Designing a minibinder against a flavodoxin

A tryptophan on a surface loop, two places along from a phenylalanine, is the landmark of this binding site. The target is a flavodoxin from Thermotogae, and the binder is a helical protein of 80 residues. Every structure here, and every gain, loss or lack of change, is computed rather than measured.

Target sequence: MKIGIIAYSKTGNTLYVAEKLRDRLISAGKEASVIRLRSETPDLERYEGLIFCSPVNGGAPADPMKSYLAKMKSLQGKKVALMATGLFPASMGRKQTLKYMKSICKDKGAEIVGQGSVGWWSFGREKKIEKLVEDLSSFFL

Starting binder: NPLLKEIKNFMSKLFENKKVFEEFFKKVEKKVKKAEKVIKDPDALTEAMAKIIVSELEKLLKDGKIGEDEYKNIMSQMMQ

Backbone model:
Amino acid sequence: MKIGIIAYSKTGNTLYVAEKLRDRLISAGKEASVIRLRSETPDLERYEGLIFCSPVNGGAPADPMKSYLAKMKSLQGKKVALMATGLFPASMGRKQTLKYMKSICKDKGAEIVGQGSVGWWSFGREKKIEKLVEDLSSFFL
Amino acid sequence: NPLLKEIKNFMSKLFENKKVFEEFFKKVEKKVKKAEKVIKDPDALTEAMAKIIVSELEKLLKDGKIGEDEYKNIMSQMMQ
Repeated sequence: MKIGIIAYSKTGNTLYVAEKLRDRLISAGKEASVIRLRSETPDLERYEGLIFCSPVNGGAPADPMKSYLAKMKSLQGKKVALMATGLFPASMGRKQTLKYMKSICKDKGAEIVGQGSVGWWSFGREKKIEKLVEDLSSFFL
Repeated sequence: NPLLKEIKNFMSKLFENKKVFEEFFKKVEKKVKKAEKVIKDPDALTEAMAKIIVSELEKLLKDGKIGEDEYKNIMSQMMQ
């Protein structure tokens, strides 16, 4: 299975988690790549699995991810997981962001296999990231 | 409290007036110290810290110590 990890990251927090996801999947014998959203439109056809990774922006993904999701073609036949990062706890918009991303992906025909998030300002942040990475990667093993 | 120190460093960059920030954050630190005596669960404490910070920011706006544009910018940066 080829897995594409599509990530937008402004401060590097989201990219840090995305790279750990890639490394975990590779160590488990999967082909995984991190694709940073910039000005490019990544070709998703080659990936059977996708992980969309974004920071929150007021209960939605960051604008570049929001725009990309809106312009995507069909996700029929794709296994999709969703990941969000934020500064404060889950009640401060991460849950709403995941719901937003999930709704768009489902409307485009994706099989949603999982989702998760992490608050950057949390006690035990690295352990929470480690668990998030294990949980999300497990859906593609 | 290492988490509160990290938050302080982040927020100090968002305030236009350094003295207003220092006064604000002293009140935050005082209230967080009281919460630490009562709240044992780390995740519950983090949520209480967030509520304290938002409440003290709202007071600054009400008291006219920060403007609406500054308040909106600070809140927007914290909600990322």

At the start, the binder's first helix lies against target Trp121, while its third and fourth helices reach target Phe88, Pro89, Met92 and Phe123. Target Arg125 and Lys128 add positive charge. Each mutant is made from, and compared with, the best design so far, called the reference.

We begin with proline 42 to aspartate in binder helix 3, where the proline rests against target Phe123. The substitution enhances predicted affinity and enters the reference. Asp42 keeps that contact, while binder Ala50 gains target Pro89 and binder Met79 forms a backbone hydrogen bond with target Gly58. The benefit may come from a subtle reseating of the binder.

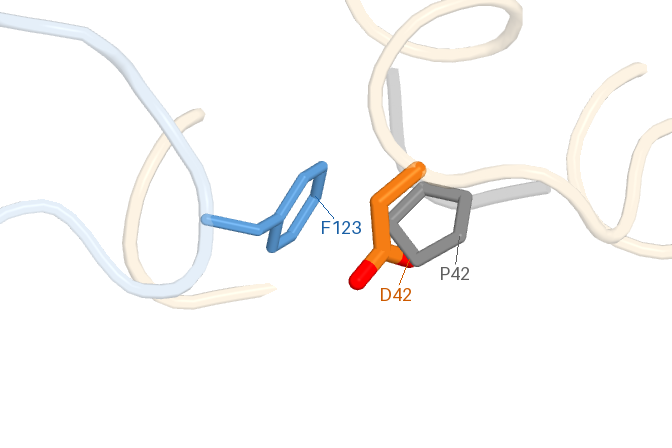
Proline 42 to aspartate beside target Phe123, with the old side chain gray, the new one orange and the target blue. Each close-up shows one of several predicted models, with close polar atoms joined by dashes; a bond that most other predictions lack is treated as absent in the text.

The next mutant combines phenylalanine 10 to tryptophan, glutamate 47 to leucine and valine 54 to proline. Phe10 touches target Leu87 and Trp121, Glu47 meets target Pro89 and hydrogen-bonds to Ser91, and Val54 grazes target Met92. Introducing all three is predicted to lower binding. Trp10 keeps its partners, but the bonds to Ser91 and Gly58 disappear. Proline may also distort helix 3, though no single substitution can be blamed.

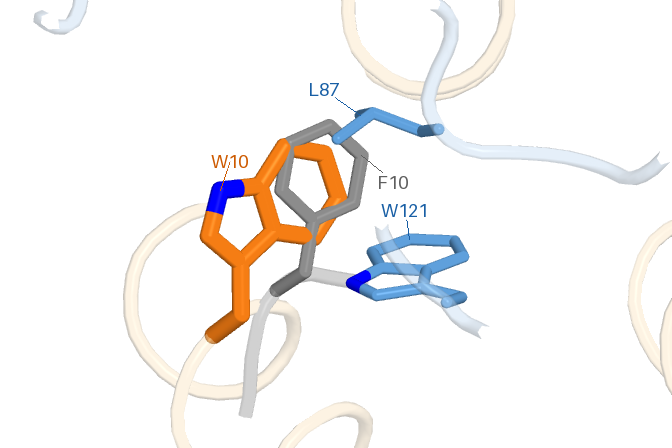
Phenylalanine 10 to tryptophan, with target Leu87 and Trp121.

Glutamate 6 to tyrosine replaces a helix 1 residue that forms a salt bridge with target Arg125. The binder is now expected to bind far less readily. Its placement on the target is too uncertain to describe, so loss of the charge pair is only a plausible explanation.

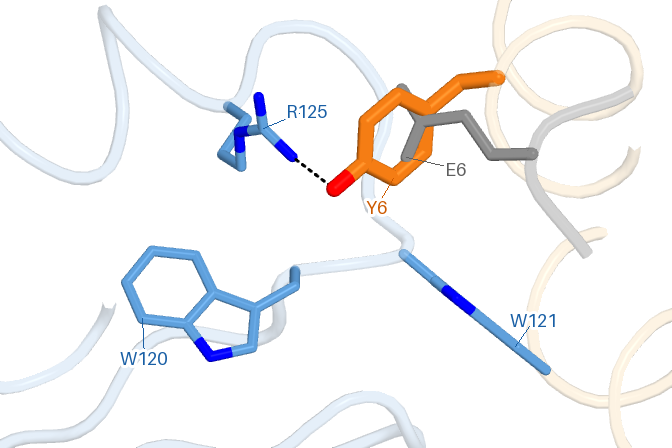
Glutamate 6 to tyrosine, with target Trp120, Trp121 and Arg125.

Methionine 78 to glutamine changes a helix 4 residue lying against target Phe88. In the prediction, this leaves the binder holding less tightly. Gln78 only brushes target Leu87, and the binder's tail loses target Met92 and its backbone bonds to Gly58 and Leu87. A nonpolar side chain here probably anchors the tail.

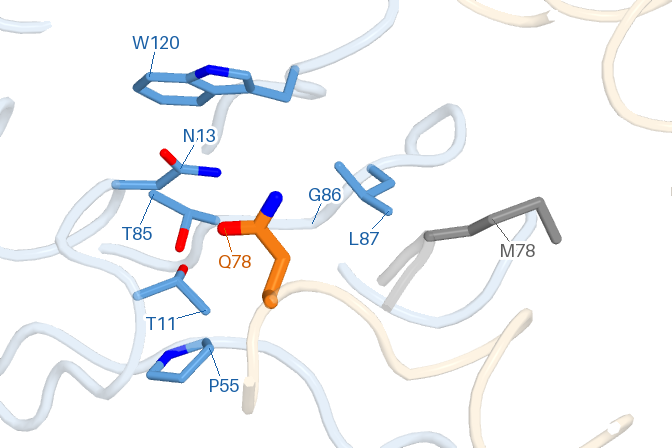
Methionine 78 to glutamine, with the old binder laid onto the new pose, near target Thr11, Asn13, Pro55, Leu87 and Trp120.

Glutamate 6 to asparagine returns to the partner of target Arg125. What it produces is weaker predicted binding. The short, neutral amide finds no lasting contact, and the Gly58 bond is lost, although binder Ala50 gains target Met92. The missing negative charge is again the likely cause.

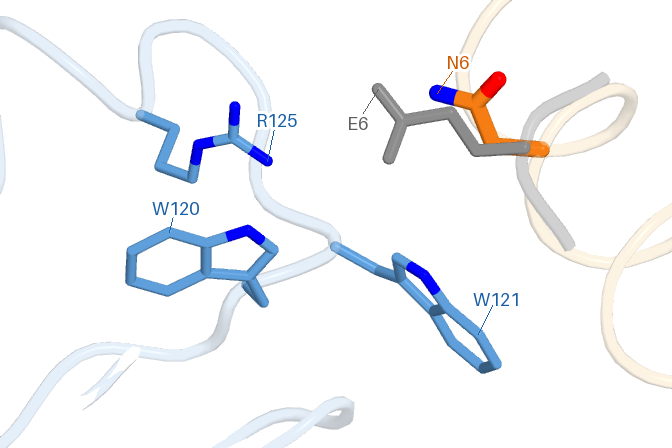
Glutamate 6 to asparagine, with target Trp120, Trp121 and Arg125.

Threonine 46 to aspartate alters a helix 3 residue touching target Pro89. Relative to the reference, this greatly improves computed binding, and it is carried forward. Asp46 lies against target Ser122, accepts a hydrogen bond from the Phe123 backbone and pairs with Lys128. Binder Glu36 also gains target Phe123, and binder Met49 gains target Trp121. A carboxylate seems well suited here because it can satisfy a backbone amide and a positive charge at once.

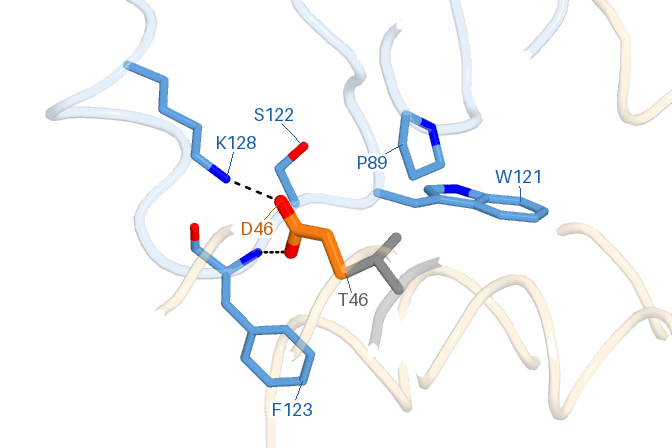
Threonine 46 to aspartate, with target Pro89, Trp121, Ser122, Phe123 and Lys128.

Leucine 3 to valine concerns a helix 1 side chain spanning target Trp121, Ser122 and Phe123. The substitution sharply reduces predicted affinity. Val3 reaches only Trp121, and binder Ala50 leaves target Pro89. Valine appears too short to cover this loop.

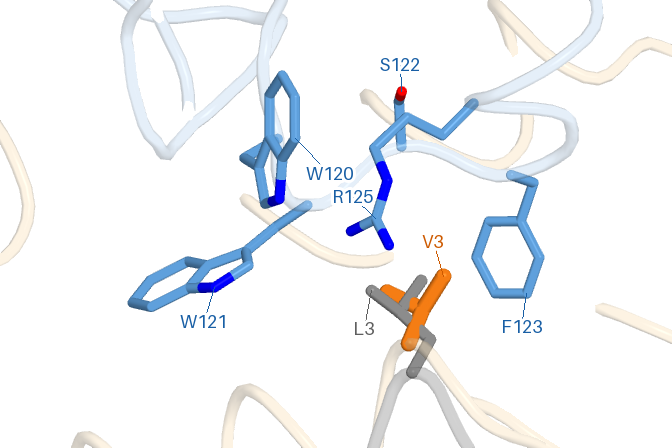
Leucine 3 to valine, with target Trp121, Ser122 and Phe123.

Glutamine 77 to arginine falls in helix 4, where the glutamine just grazes target Leu87. Introducing it leaves predicted binding essentially intact, and the reference keeps glutamine. Arginine makes the same marginal contact, suggesting that this position contributes little.

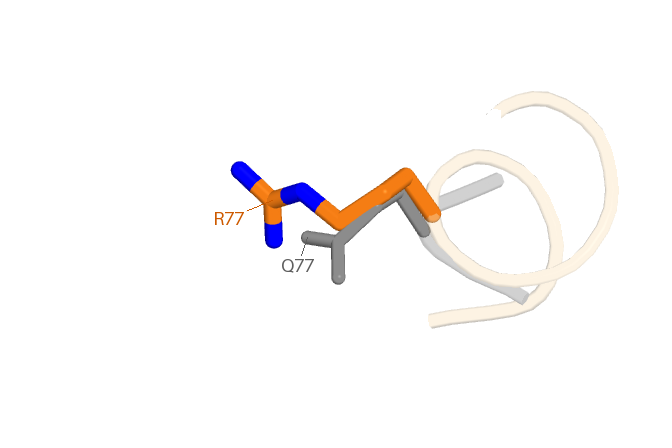
Glutamine 77 to arginine, with no target residue near enough to draw.

Aspartate 46 to valine replaces the residue engaging target Ser122, Phe123 and Lys128. The modelled binder now binds less readily. Val46 touches target Pro89 and Phe123 without either polar interaction, and binder Glu36 and Met49 lose their aromatic contacts. Like the similarly shaped threonine, valine probably falls short for want of a carboxylate.

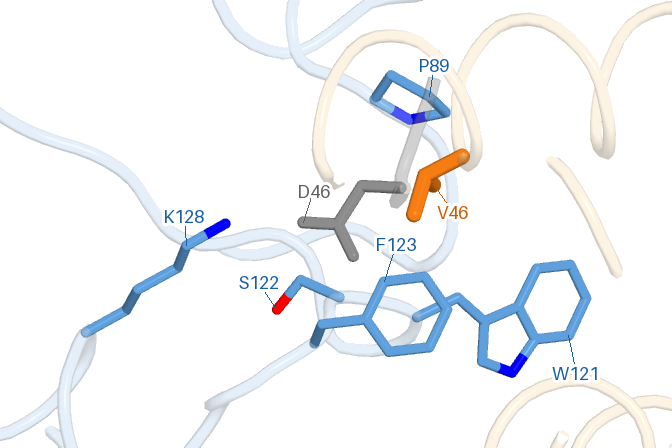
Aspartate 46 to valine, with target Pro89, Ser122, Phe123 and Lys128.

Now take leucine 3 to proline, glutamate 36 to alanine and methionine 78 to alanine together. Leu3 covers target Trp121 through Phe123, Glu36 in helix 2 meets Phe123, and Met78 touches target Phe88 and Trp121. The combination is expected to leave binding much less tight. Pro3 and Ala78 keep their partners, but Ala36 disengages, binder Ala50 loses target Pro89, and binder Met79 loses target Met92. Smaller side chains may bury less surface, but their effects cannot be separated.

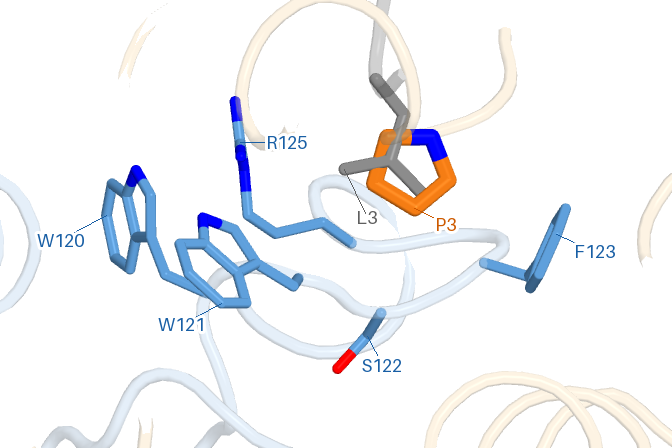
Leucine 3 to proline, with target Trp121, Ser122 and Phe123.

Isoleucine 7 to valine changes another helix 1 contact with target Trp121. The result is about the same predicted binding, and isoleucine stays. Val7 still reaches the ring, and binder Met79 gains target Phe88. The extra carbon of isoleucine seems dispensable.

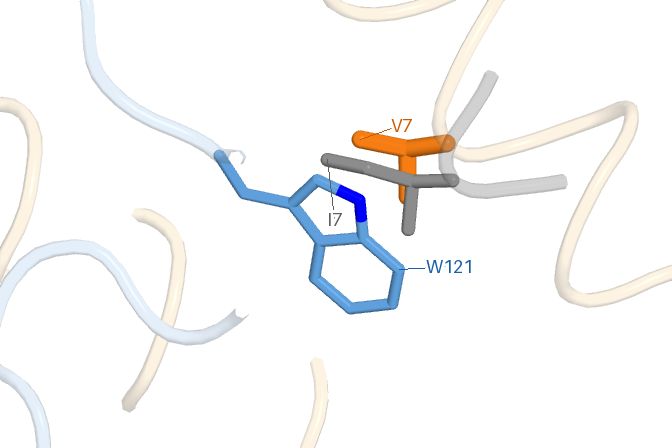
Isoleucine 7 to valine, with target Trp121.

Methionine 49 to tyrosine alters a helix 3 residue touching target Trp121 and Phe123. What this does to computed binding is reduce it. Tyr49 meets target Phe88, Pro89 and Phe123 and hydrogen-bonds to the Trp121 backbone. Binder Glu6 and Ile7 add contacts too, but positions 49 and 78 no longer pack against Trp121. Flexible methionine may fit around the tryptophan better than a rigid ring does.

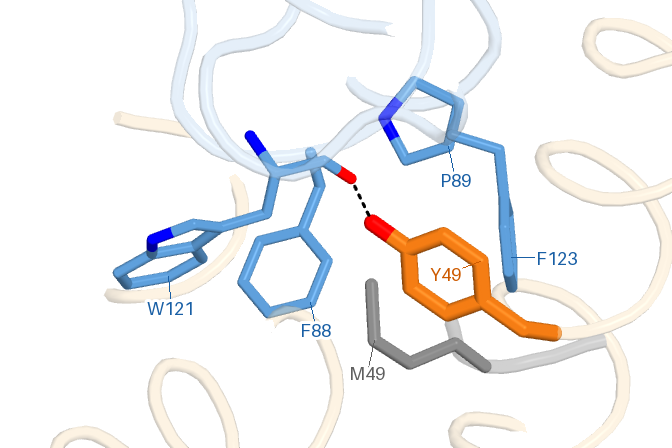
Methionine 49 to tyrosine, with target Phe88, Pro89, Trp121 and Phe123.

Glutamate 47 to arginine changes a helix 3 residue that only skims target Pro89 in this reference. The substitution reduces predicted affinity. Arg47 has no persistent partner, and binder Ala50 loses Pro89. These small changes do not clearly explain the result.

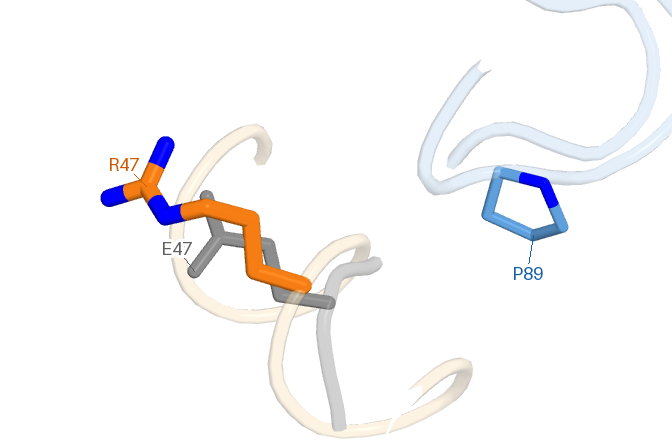
Glutamate 47 to arginine, with target Pro89.

Leucine 3 to tyrosine revisits the contact with target Trp121, Ser122 and Phe123. Introducing it is expected to lower binding. Tyr3 trades Phe123 for target Arg125. Other helix 1 residues gain contacts, but binder Met49 and Met78 lose Trp121, and Ala50 loses target Pro89. Taken with valine, this suggests that leucine's intermediate size fits the loop.

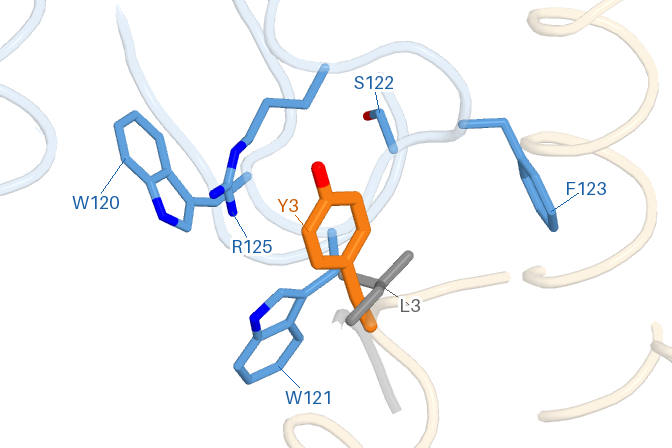
Leucine 3 to tyrosine, with target Trp121, Ser122, Phe123 and Arg125.

Isoleucine 7 to tyrosine again changes a neighbor of target Trp121. The binder is now predicted to bind far less readily. Tyr7 touches target Phe88 and Trp121 and bonds to the latter's backbone, yet binder Met49 and Met78 both lose the tryptophan. Since valine is tolerated, excess bulk is the likely problem. Notice that a new hydrogen bond need not repay disturbed packing.

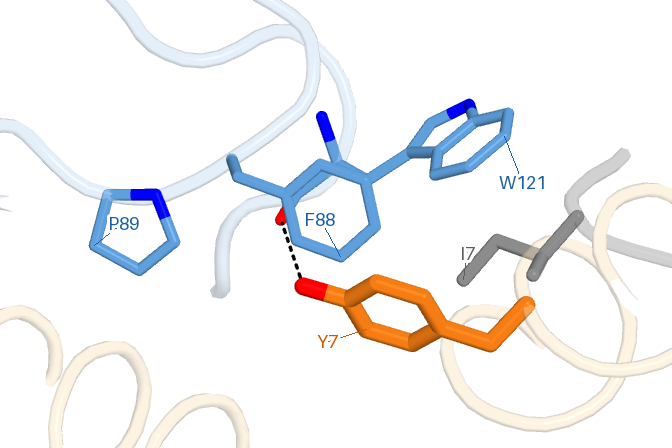
Isoleucine 7 to tyrosine, with target Phe88, Pro89 and Trp121.

Another mutant joins phenylalanine 10 to histidine, valine 54 to isoleucine and methionine 79 to leucine. Phe10 lies against target Leu87 and Trp121, Val54 grazes target Phe88, and Met79 meets target Met92. Together they leave the modelled binder holding more tightly, and all three enter the reference. His10 keeps both partners, Ile54 settles against Phe88 and Met92, and Leu79 touches Phe88 while its backbone bonds to target Gly58. Fuller packing around Phe88 may explain the gain, but the credit belongs to the set.

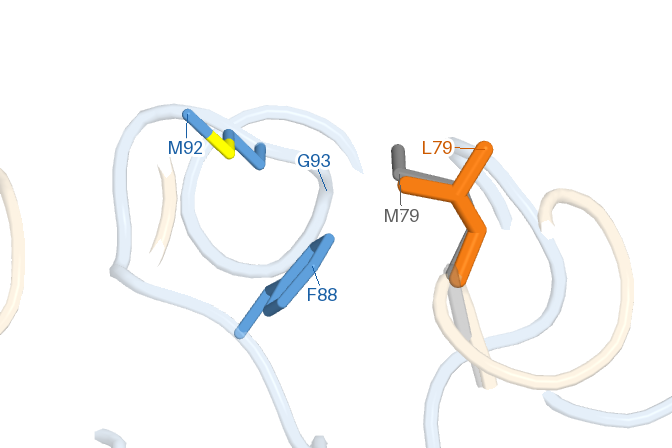
Methionine 79 to leucine, with target Phe88, Met92 and Gly93.

Glutamate 36 to valine alters the helix 2 contact with target Phe123. What it produces is much weaker predicted binding. Val36 still touches the ring, but binder Asp46 loses a hydrogen bond to target Ser122 and picks up Pro89. Binder Glu47, which in this reference meets Pro89 and bonds to target Ser91, loses both. The branched valine may shift how the neighboring helix sits.

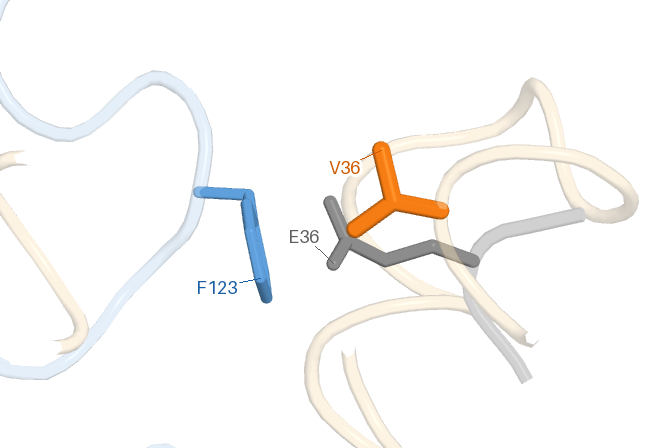
Glutamate 36 to valine, with target Phe123.

Glutamate 6 to arginine changes the salt-bridge partner of target Arg125. Relative to the reference, it greatly reduces computed binding. Two positive charges now sit close together, binder Ile53 loses target Trp121, and the Gly58 bond breaks. Repulsion probably compounds the loss of the bridge.

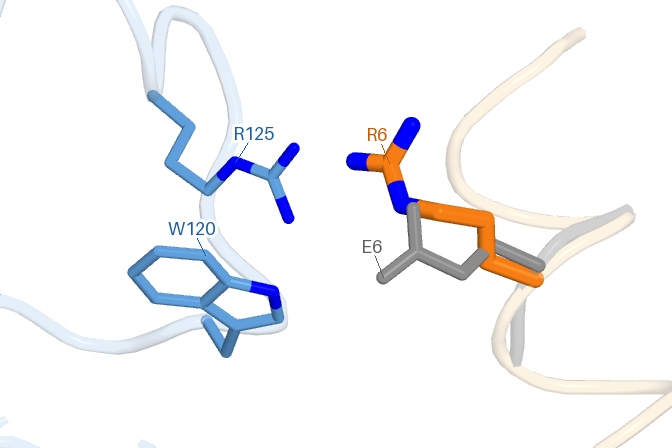
Glutamate 6 to arginine, with target Trp120 and Arg125.

The best design overall carries His10, Asp42, Asp46, Ile54 and Leu79. It is predicted to bind far better than the start, with a confidently modelled interface.

Final binder: NPLLKEIKNHMSKLFENKKVFEEFFKKVEKKVKKAEKVIKDDDALDEAMAKIIISELEKLLKDGKIGEDEYKNIMSQMLQ

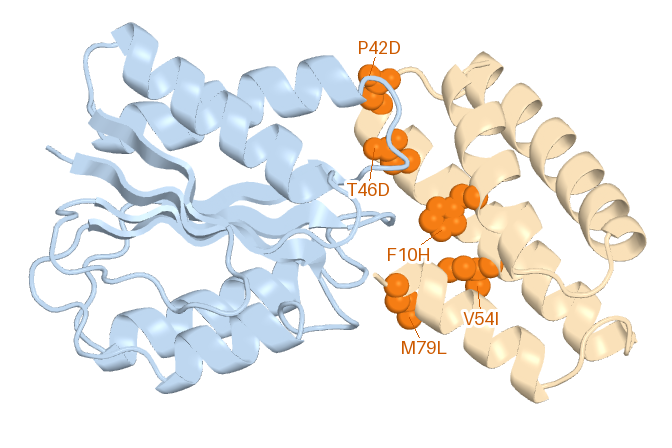
The whole final complex, with the target pale blue, the binder pale orange and the side chains that differ from the start as orange spheres.

The predictions favor a binder that surrounds target Trp121, Phe123 and Phe88 with moderately sized nonpolar side chains: leucine at 3, isoleucine or valine at 7, and methionine at 49 and 78. His10, Ile54 and Leu79 are favored as a group, with the tail making backbone bonds to target Gly58 and Leu87.

Around this core they favor acidic residues, above all binder Glu6 facing target Arg125, and binder Asp46 engaging target Lys128 and the Phe123 backbone. Glu36, Asp42 and Glu47 are also preferred, for less clear reasons. They argue against removing or reversing these charges, shortening Leu3, making position 78 polar, or putting tyrosine at 3, 7 or 49, where added contacts come at the expense of packing around the target's tryptophan.